# Design review of a nanobody against EIF1AD

The target is the probable RNA-binding protein EIF1AD.

Target sequence: MSKTTKKKHVTKEVMDDFVLPEEKEQIVMVTAGRGNNLHEVQDPSGNRFLVSMPTKFRKNVWIKRGDFIIVNPIEEGDRVKAEIVSILYKDQIKYIKDEGKW

Starting nanobody, numbered sequentially along the chain: QVQLQESGGGLVEAGGSLRLSCLGSGLTESFYAVGWFRQAPGKEREFVASIMFEFGLTNYADSVKGRFTISRDNAKNTVYLQMSSLKPEDTAVYYCAGLSYYGDQVWGQGTQVTVSS

Modelled complex:
Amino acid sequence: MSKTTKKKHVTKEVMDDFVLPEEKEQIVMVTAGRGNNLHEVQDPSGNRFLVSMPTKFRKNVWIKRGDFIIVNPIEEGDRVKAEIVSILYKDQIKYIKDEGKW
Amino acid sequence: QVQLQESGGGLVEAGGSLRLSCLGSGLTESFYAVGWFRQAPGKEREFVASIMFEFGLTNYADSVKGRFTISRDNAKNTVYLQMSSLKPEDTAVYYCAGLSYYGDQVWGQGTQVTVSS
Repeated sequence: MSKTTKKKHVTKEVMDDFVLPEEKEQIVMVTAGRGNNLHEVQDPSGNRFLVSMPTKFRKNVWIKRGDFIIVNPIEEGDRVKAEIVSILYKDQIKYIKDEGKW
Repeated sequence: QVQLQESGGGLVEAGGSLRLSCLGSGLTESFYAVGWFRQAPGKEREFVASIMFEFGLTNYADSVKGRFTISRDNAKNTVYLQMSSLKPEDTAVYYCAGLSYYGDQVWGQGTQVTVSS
């Protein structure tokens, strides 16, 4: 129930600076592109895994090594462990810091 | 190549405190984050805490929340782990690791923390 509400909130903020991580979501750093809209990332615990870029982002969003993103875990994924729900640009990073959510 | 050096470990009674240090020349230029990890005998290495430099974002394992605090001093190229309310279960070798933008981890040598009851 709350997940459905949170997914709608995150989708709405794809273009905005208002996205905050939901309970299951985490901020990760992009280490590499892997083709087929897949990216390798590293989480705060040092774990590396693949994430998918959803169709809604693919033609209009570029991410690269060193970018920070919010991801949502995929419980039934095999190689791909999460999907990208937001890309953190400088303005979004400042917003998150100012909200004290770190 | 940046090398990390841990210090501050030792023997302490339960309820006590210790501060671990992780020193690395050029630490914030080489890594986006530093993490603390620990490994007790017979157990796998586990995450303790991390700090992402760009954000000042800290993360803690549930087992240490409210007791441990990670911080940094850029002027000294040092990341600290302040440990309070120590329990025998916190006994382990503590490692710091630099997390590079390429996904590599650069590890220090480790420092022993022993908490006696």

All structures and mutation effects described here are computed predictions rather than measurements.

## p.Met52His and p.Phe55Val

In the binder's CDR2, Met52 rests against target Pro44 and Phe68, while Phe55 reaches target Phe68, Leu88, Ile93, Lys97 and Trp102. The variant is predicted to be strongly damaging, so the starting design remains the parent sequence, the one on which new mutations are made. No reliable binding pose emerges. A more polar histidine and a short valine may cover this largely hydrophobic surface poorly.

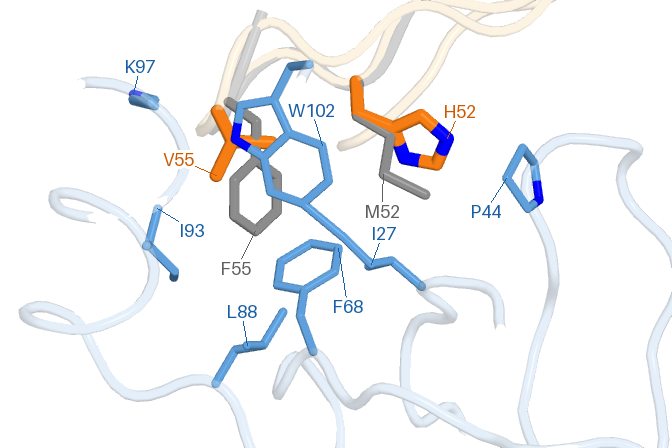
Binder p.Met52His and p.Phe55Val are overlaid on the parent pose, with old side chains gray, new ones orange and target residues, including Pro44, Phe68 and Ile93, blue. In every panel, a dashed line is a polar contact in that particular model; the discussion ignores those that don't recur across predictions.

## p.Phe55Trp and p.Gly103Asn

This variant enlarges binder Phe55, beside target Phe68 and Ile93, and adds a side chain to CDR3 Gly103, whose backbone hydrogen-bonds to target Gln42 and Arg48. The pair is predicted to be severely damaging and is dropped. The binder cannot be placed with confidence, possibly because asparagine crowds the backbone's close approach to the target.

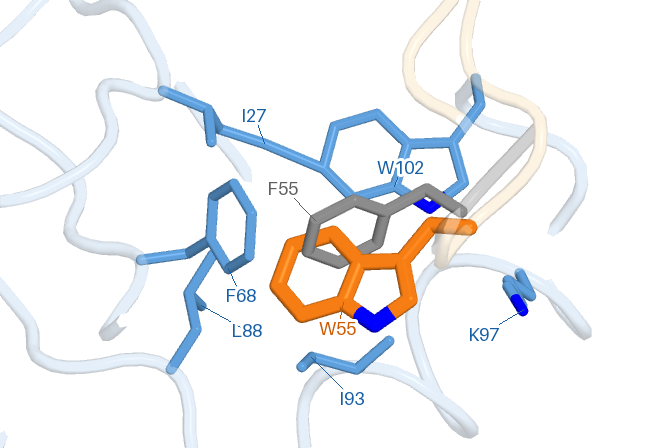
Binder p.Phe55Trp is overlaid on the parent pose near target Phe68, Ile93 and Trp102.

## p.Asn59His and p.Leu99Phe

Binder Asn59 in CDR2 and Leu99 in CDR3 touch target Pro44 and Gly46, respectively. Replacing them is predicted to be advantageous, and both mutations enter the parent sequence.

Binder His59 keeps the proline contact, while Phe99 spreads across target Gln42, Ser45 and Gly46. Elsewhere, binder Glu54 gains a salt bridge to target Lys90, and binder Tyr101 reaches target Arg65. A flat ring plausibly suits the exposed backbone around serine and glycine, although neither mutation can be credited alone.

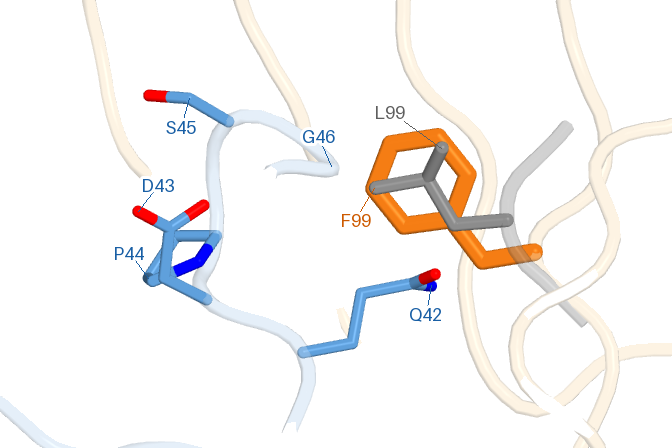
Binder p.Leu99Phe is shown against the target stretch from Gln42 to Gly46.

## p.Ser50Arg and p.Tyr102Asp

Binder Ser50 hydrogen-bonds to the backbone of target Pro44, and binder Tyr102 lies against target Arg65. This pair is predicted to be strongly damaging, leaving the parent sequence unchanged. No dependable pose results. Arginine may be too long for the serine's site, and aspartate, despite its complementary charge, lacks tyrosine's broad packing face.

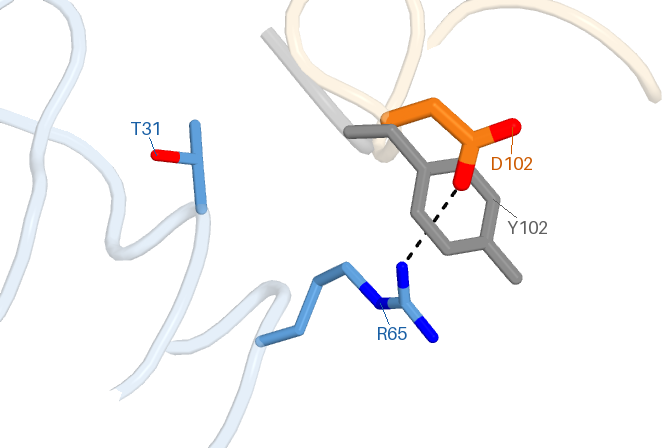
Binder p.Tyr102Asp is shown with target Thr31 and Arg65.

## p.Tyr101Trp and p.Gln105Ile

In CDR3, binder Tyr101 contacts target Met29, Arg65 and Gly66, while binder Gln105 hydrogen-bonds to the backbone of target Gly46. This variant is predicted to be advantageous and becomes the parent sequence.

Binder Trp101 retains target Met29 and Gly66 and exchanges Arg65 for Phe68. Binder Ile105 gives up the hydrogen bond and only grazes target Gln42 and Gly46. Better coverage of the hydrophobic patch by the indole may outweigh that loss.

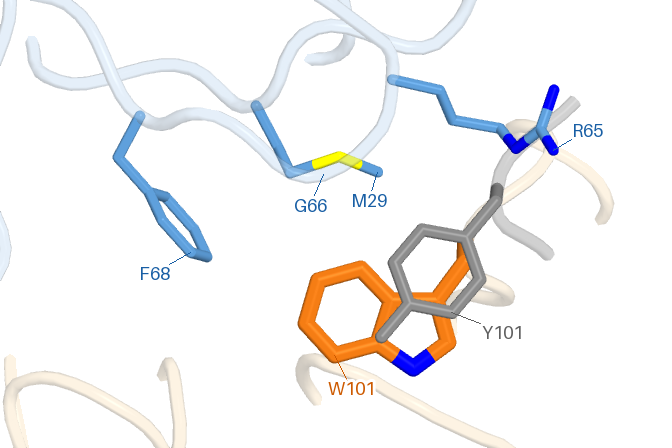
Binder p.Tyr101Trp is shown among target Met29, Arg65, Gly66 and Phe68.

## p.Leu57Phe and p.Ser100Tyr

Aromatic rings replace binder Leu57, which leans on target Ile27, and binder Ser100, which skims target Met29 and Gln42. The result is predicted to be damaging, and neither is kept. Both new residues touch the same partners as before, so the contacts do not explain the decline.

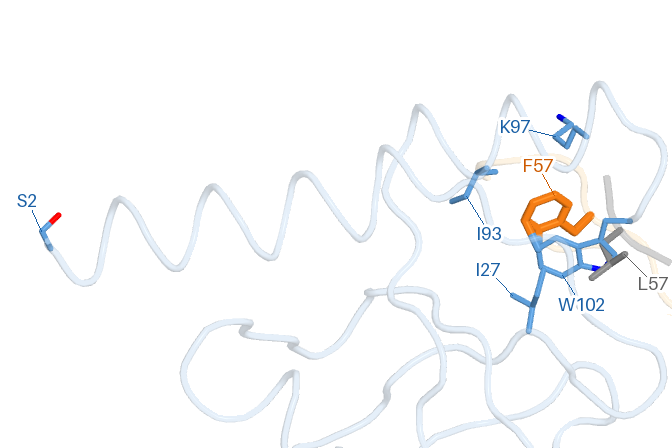
Binder p.Leu57Phe is shown near target Ile27, Lys97 and Trp102.

## p.Tyr32Phe and p.Ile51Pro

Binder Tyr32 in CDR1 sits against target Met29 and Phe68 and hydrogen-bonds to target Gln42; binder Ile51 makes no consistent contact. Predicted to be severely damaging, the variant is set aside. Its pose is uncertain. Phenylalanine lacks the hydrogen-bonding hydroxyl, and proline may distort the strand entering CDR2, so either could be responsible.

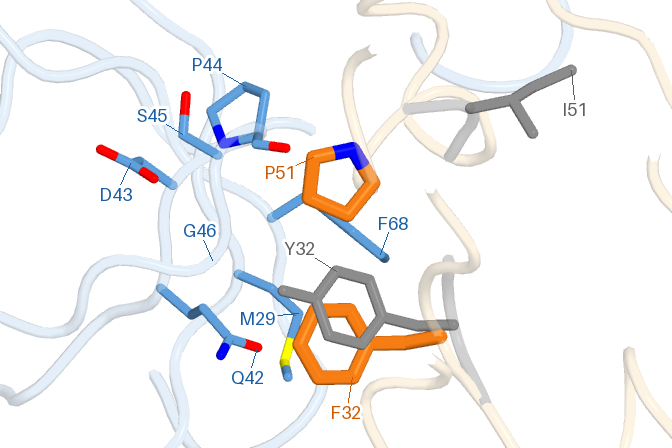
Binder p.Tyr32Phe and p.Ile51Pro are overlaid on the parent pose near target Met29, Gln42 and Phe68.

## p.Ile51Met and p.Phe55Trp

Binder Ile51 has no regular partner, whereas binder Phe55 now touches target Phe68, Leu88 and Ile93. These mutations are predicted to be tolerated, with essentially no change, and the parent sequence stays.

Binder Met51 still makes no lasting contact. Binder Trp55 lies against target Lys90 and Ile93, with a backbone hydrogen bond to Lys97. Since tryptophan can be accommodated here, p.Gly103Asn becomes the likelier cause of damage in their earlier pairing.

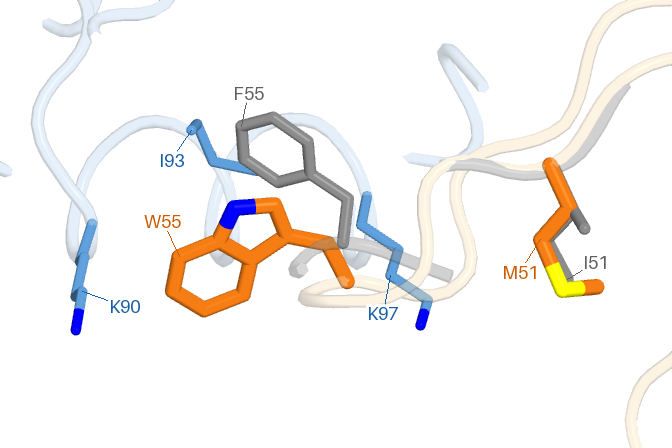
Binder p.Ile51Met and p.Phe55Trp are shown with target Lys90, Ile93 and Lys97, the parent overlaid on the variant's pose.

## p.Tyr32Phe and p.Gly103Leu

Binder Tyr32 and the backbone of binder Gly103 both hydrogen-bond to target Gln42. Mutating them together is predicted to be strongly damaging, and the variant is discarded. No credible pose is found. Removing the hydroxyl while crowding the glycine site may undo the polar anchoring around that glutamine.

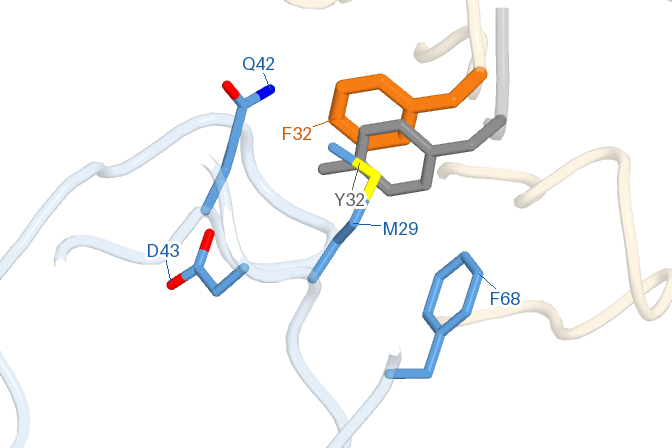
Binder p.Tyr32Phe is shown with target Met29, Gln42, Asp43 and Phe68.

## p.Tyr32Ile and p.Gly103Ser

Here the same binder partners of target Gln42 become isoleucine and serine, replacing the ring that covers target Met29 and Phe68. The effect is again predicted to be severely damaging, so the parent sequence stands. The binder has no well-defined placement. Isoleucine offers neither a flat face nor a side-chain hydrogen bond, and even serine may restrict a backbone shape that glycine allows.

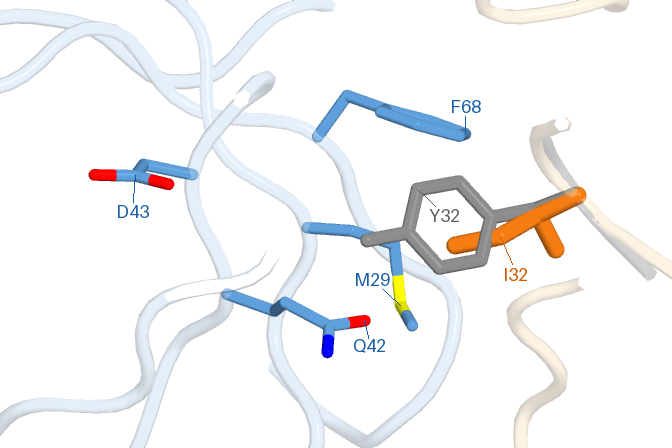
Binder p.Tyr32Ile is overlaid on the parent pose beside target Met29, Gln42 and Phe68.

## p.Tyr32Phe and p.Phe99Gln

Binder Tyr32 bonds to target Gln42, and binder Phe99 covers target Ser45 and Gly46. This combination is predicted to be highly damaging and is not retained. It yields no reliable pose. Every variant carrying p.Tyr32Phe fares badly, suggesting that the hydrogen bond matters, but each has another plausible cause, here the loss of the ring at binder position 99.

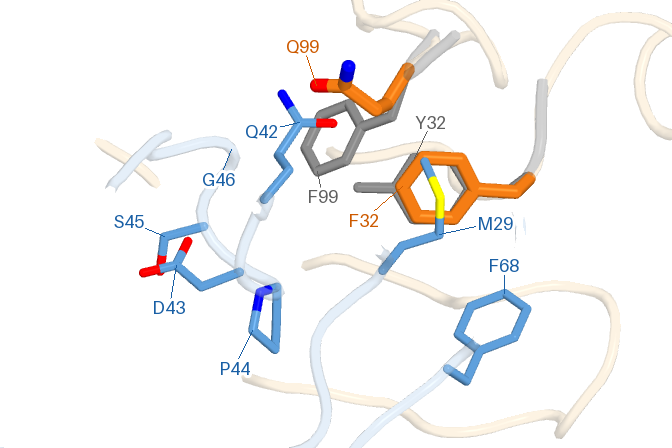
Binder p.Tyr32Phe and p.Phe99Gln are overlaid on the parent pose near target Gln42, Ser45 and Gly46.

## p.Tyr32Trp and p.Phe55Leu

Binder Tyr32 engages target Met29, Gln42 and Phe68, while binder Phe55 meets target Phe68, Leu88 and Ile93. Together the mutations are predicted to be advantageous, and both join the parent sequence.

Binder Trp32 preserves the tyrosine's contacts, including the hydrogen bond, and adds packing against target Gln42 and Asp43. Binder Leu55 settles among target Ile27, Phe68, Ile93 and Ile96, and binder Phe99 gains target Pro44. Tryptophan probably suits this mixed surface by combining a wide ring with a hydrogen-bond donor, though leucine's fit may contribute as much.

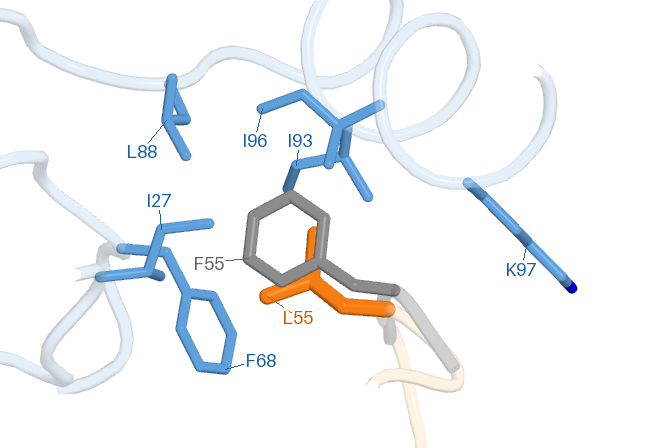
Binder p.Phe55Leu is shown among target Ile27, Phe68, Ile93 and Ile96.

## p.Phe99Val and p.Asp104Gly

Binder Phe99 spans target Gln42, Pro44, Ser45 and Gly46, and binder Asp104 forms a salt bridge with target Arg48. The predicted effect is strongly damaging, and neither mutation advances.

Binder Val99 reaches only target Gln42 and Gly46, while binder Gly104 trades the salt bridge for a backbone hydrogen bond to target Gln42. Binder Ser50 and Gly103 lose their hydrogen bonds, and binder His59 loses its packing against target Pro44. New contacts from binder Trp32, Ala33 and Phe37 to the same target loop apparently cannot compensate.

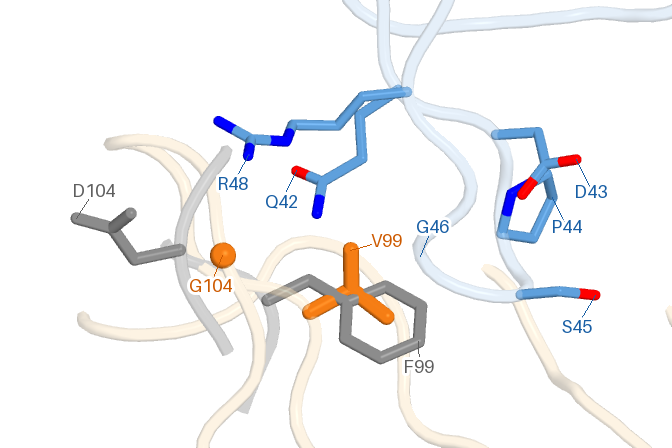
Binder p.Phe99Val and p.Asp104Gly are shown with target Gln42 to Gly46 and Arg48.

## p.Leu57Gly and p.Ser100Arg

Binder Leu57 now only brushes target Ile27 and Ile96, as binder Ser100 does target Met29 and Gln42. The variant is predicted to be damaging and is left behind.

Both new residues make only marginal contact. Binder Met52 shifts from target Ile27 to target Trp102, binder Leu55 loses target Ile96, and the salt bridge to target Arg48 disappears. Glycine may loosen CDR2, while the added positive charge may disturb that bridge.

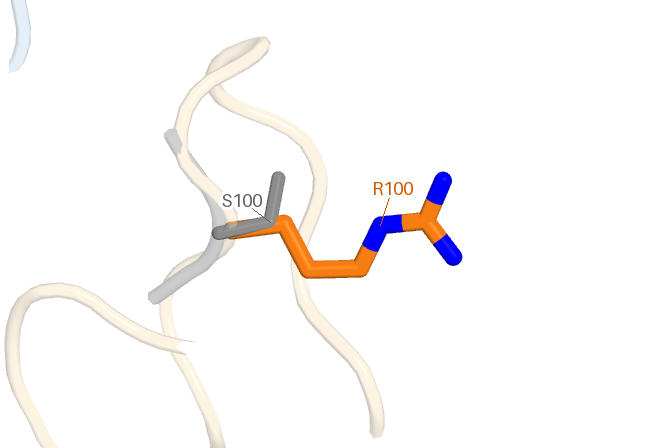
Binder p.Ser100Arg is shown with no target residue close enough to draw.

## p.Leu55Trp and p.Phe99Ser

Binder Leu55 nestles among target Ile27, Phe68, Ile93 and Ile96, and binder Phe99 covers target Gln42 and the Pro44 to Gly46 loop. Exchanging both is predicted to be severely damaging, so the parent sequence holds. No convincing pose remains. Because tryptophan at position 55 is tolerated in an earlier parent, the lost ring at 99 is the likelier cause, though losing leucine may also matter.

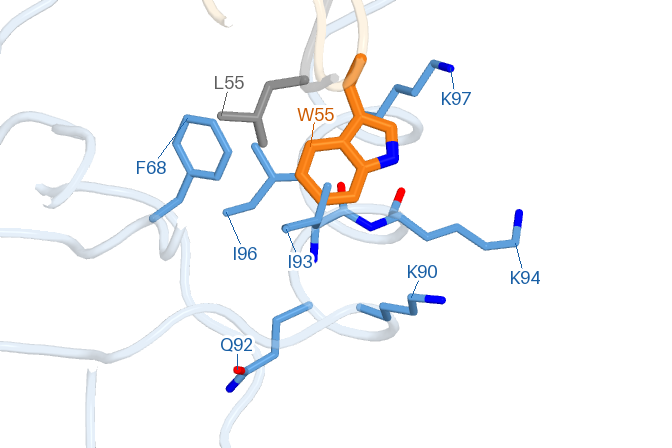
Binder p.Leu55Trp is overlaid on the parent pose near target Phe68, Ile93, Ile96 and Lys97.

## p.Glu54Lys and p.Ser100Asp

This variant reverses the charge of binder Glu54, which rests on target Phe68, and adds one at binder Ser100, on the fringe of target Met29 and Gln42. It is predicted to be tolerated but neutral, so the parent sequence is retained. Both positions keep their contacts, suggesting that binder residue 54 packs through its aliphatic stem whatever its charge.

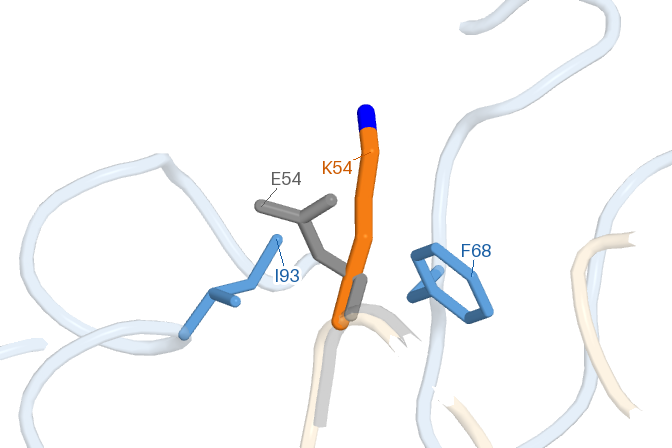
Binder p.Glu54Lys is shown with target Phe68 and Ile93.

## p.His59Gln and p.Ser100Ile

Binder His59 lies against target Pro44, while binder Ser100 lightly contacts target Met29 and Gln42. These mutations are predicted to be strongly damaging and are not adopted.

Binder Gln59 keeps the proline contact and hydrogen-bonds to target Ser45, while binder Ile100 remains peripheral. Binder Glu54 gains a backbone hydrogen bond to target Lys97, and binder Phe99 loses target Gln42. These modest shifts do not explain so large a decline.

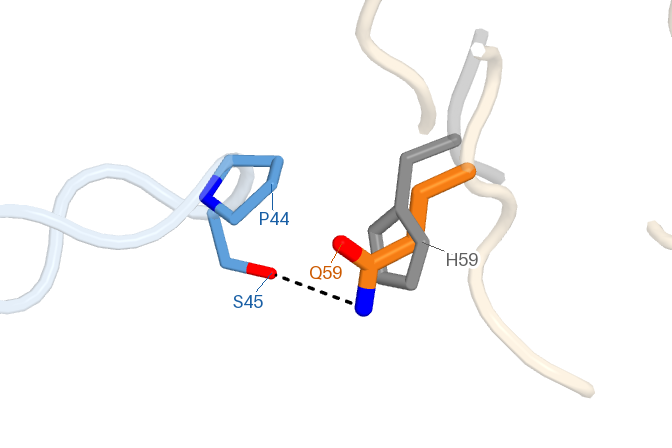
Binder p.His59Gln is shown beside target Pro44 and Ser45.

## p.Leu55Glu and p.Gly56Glu

Glutamates replace binder Leu55, on the hydrophobic patch around target Phe68 and Ile93, and binder Gly56, which has no persistent contact. The pair is predicted to be tolerated without gain, and the parent sequence continues.

Binder Glu55 forms a salt bridge with target Lys90 and touches target Ile93 and Lys94. Both glutamates make backbone hydrogen bonds to target Lys97, and binder Leu57 gains target Lys97 and Trp102. Contacts with this lysine-rich stretch may offset the lost hydrophobic packing.

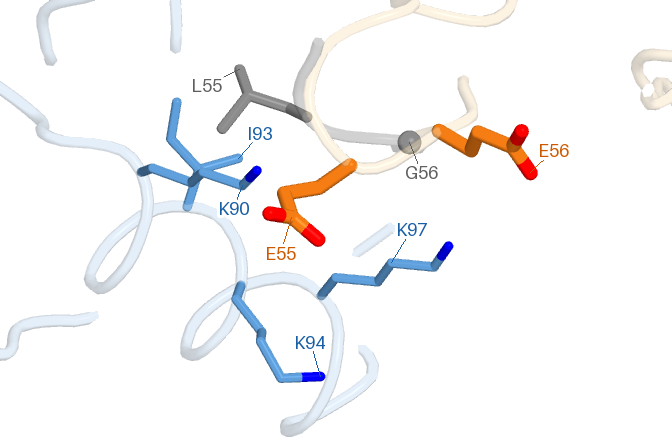
Binder p.Leu55Glu and p.Gly56Glu are shown with target Lys90, Ile93, Lys94 and Lys97, the parent overlaid on the variant's pose.

## p.Tyr102Pro and p.Gly103Thr

Binder Tyr102 rests on target Arg65, and the backbone of binder Gly103 bonds to target Gln42. Predicted to be highly damaging, this variant is dropped.

Binder Pro102 leaves target Arg65 and only grazes Arg48, binder Thr103 redirects its backbone hydrogen bond to target Arg48, and binder Trp101 loses target Phe68. Two more constrained residues probably reshape CDR3.

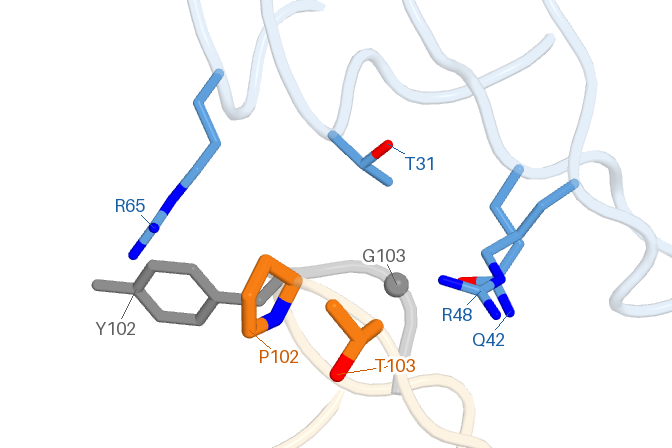
Binder p.Tyr102Pro and p.Gly103Thr are shown with target Thr31, Gln42, Arg48 and Arg65.

## The final design

The best design carries p.Tyr32Trp, p.Phe55Leu, p.Asn59His, p.Leu99Phe, p.Tyr101Trp and p.Gln105Ile. Together they are predicted to be strongly advantageous over the start, with a confidently modelled interface.

Final sequence: QVQLQESGGGLVEAGGSLRLSCLGSGLTESFWAVGWFRQAPGKEREFVASIMFELGLTHYADSVKGRFTISRDNAKNTVYLQMSSLKPEDTAVYYCAGFSWYGDIVWGQGTQVTVSS

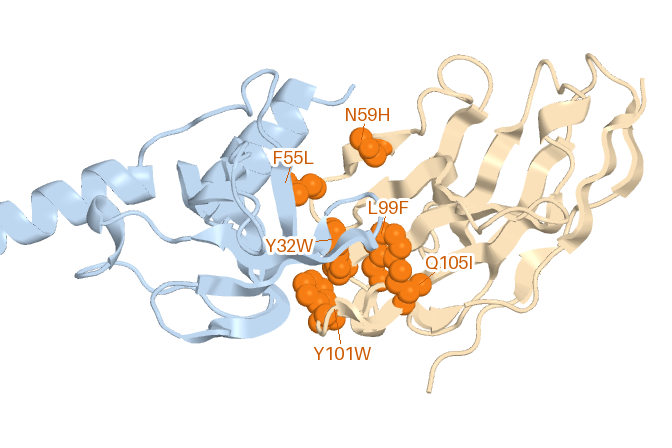
The final complex is shown with the target pale blue, the binder pale orange and side chains that differ from the start as orange spheres.

## What this target wants from a binder

The predictions favor broad aromatic side chains at three binder positions: Trp32 and Trp101 over target Met29 and Phe68, and Phe99 along the target's Pro44 to Gly46 loop. Position 32 appears to need a hydrogen-bonding group for target Gln42 as well. Since mutations come in pairs, each individual preference is an inference.

Around this core, the favored design places binder Ser50, Met52 and His59 at target Pro44, binder Tyr102 on target Arg65, binder Gly103 at target Gln42 and binder Asp104 opposite target Arg48. Binder position 55 is more adaptable: leucine fits the hydrophobic patch, while glutamate can turn toward nearby lysines. Binder position 54 accepts either charge.

The predictions argue against any side chain at binder position 103, and against losing the ring at 99 or 102 or the hydrogen bond at 32. Bulky residues at binder position 100 also appear best avoided, as tyrosine, arginine and isoleucine all occur in damaging variants, whereas the smaller aspartate is tolerated.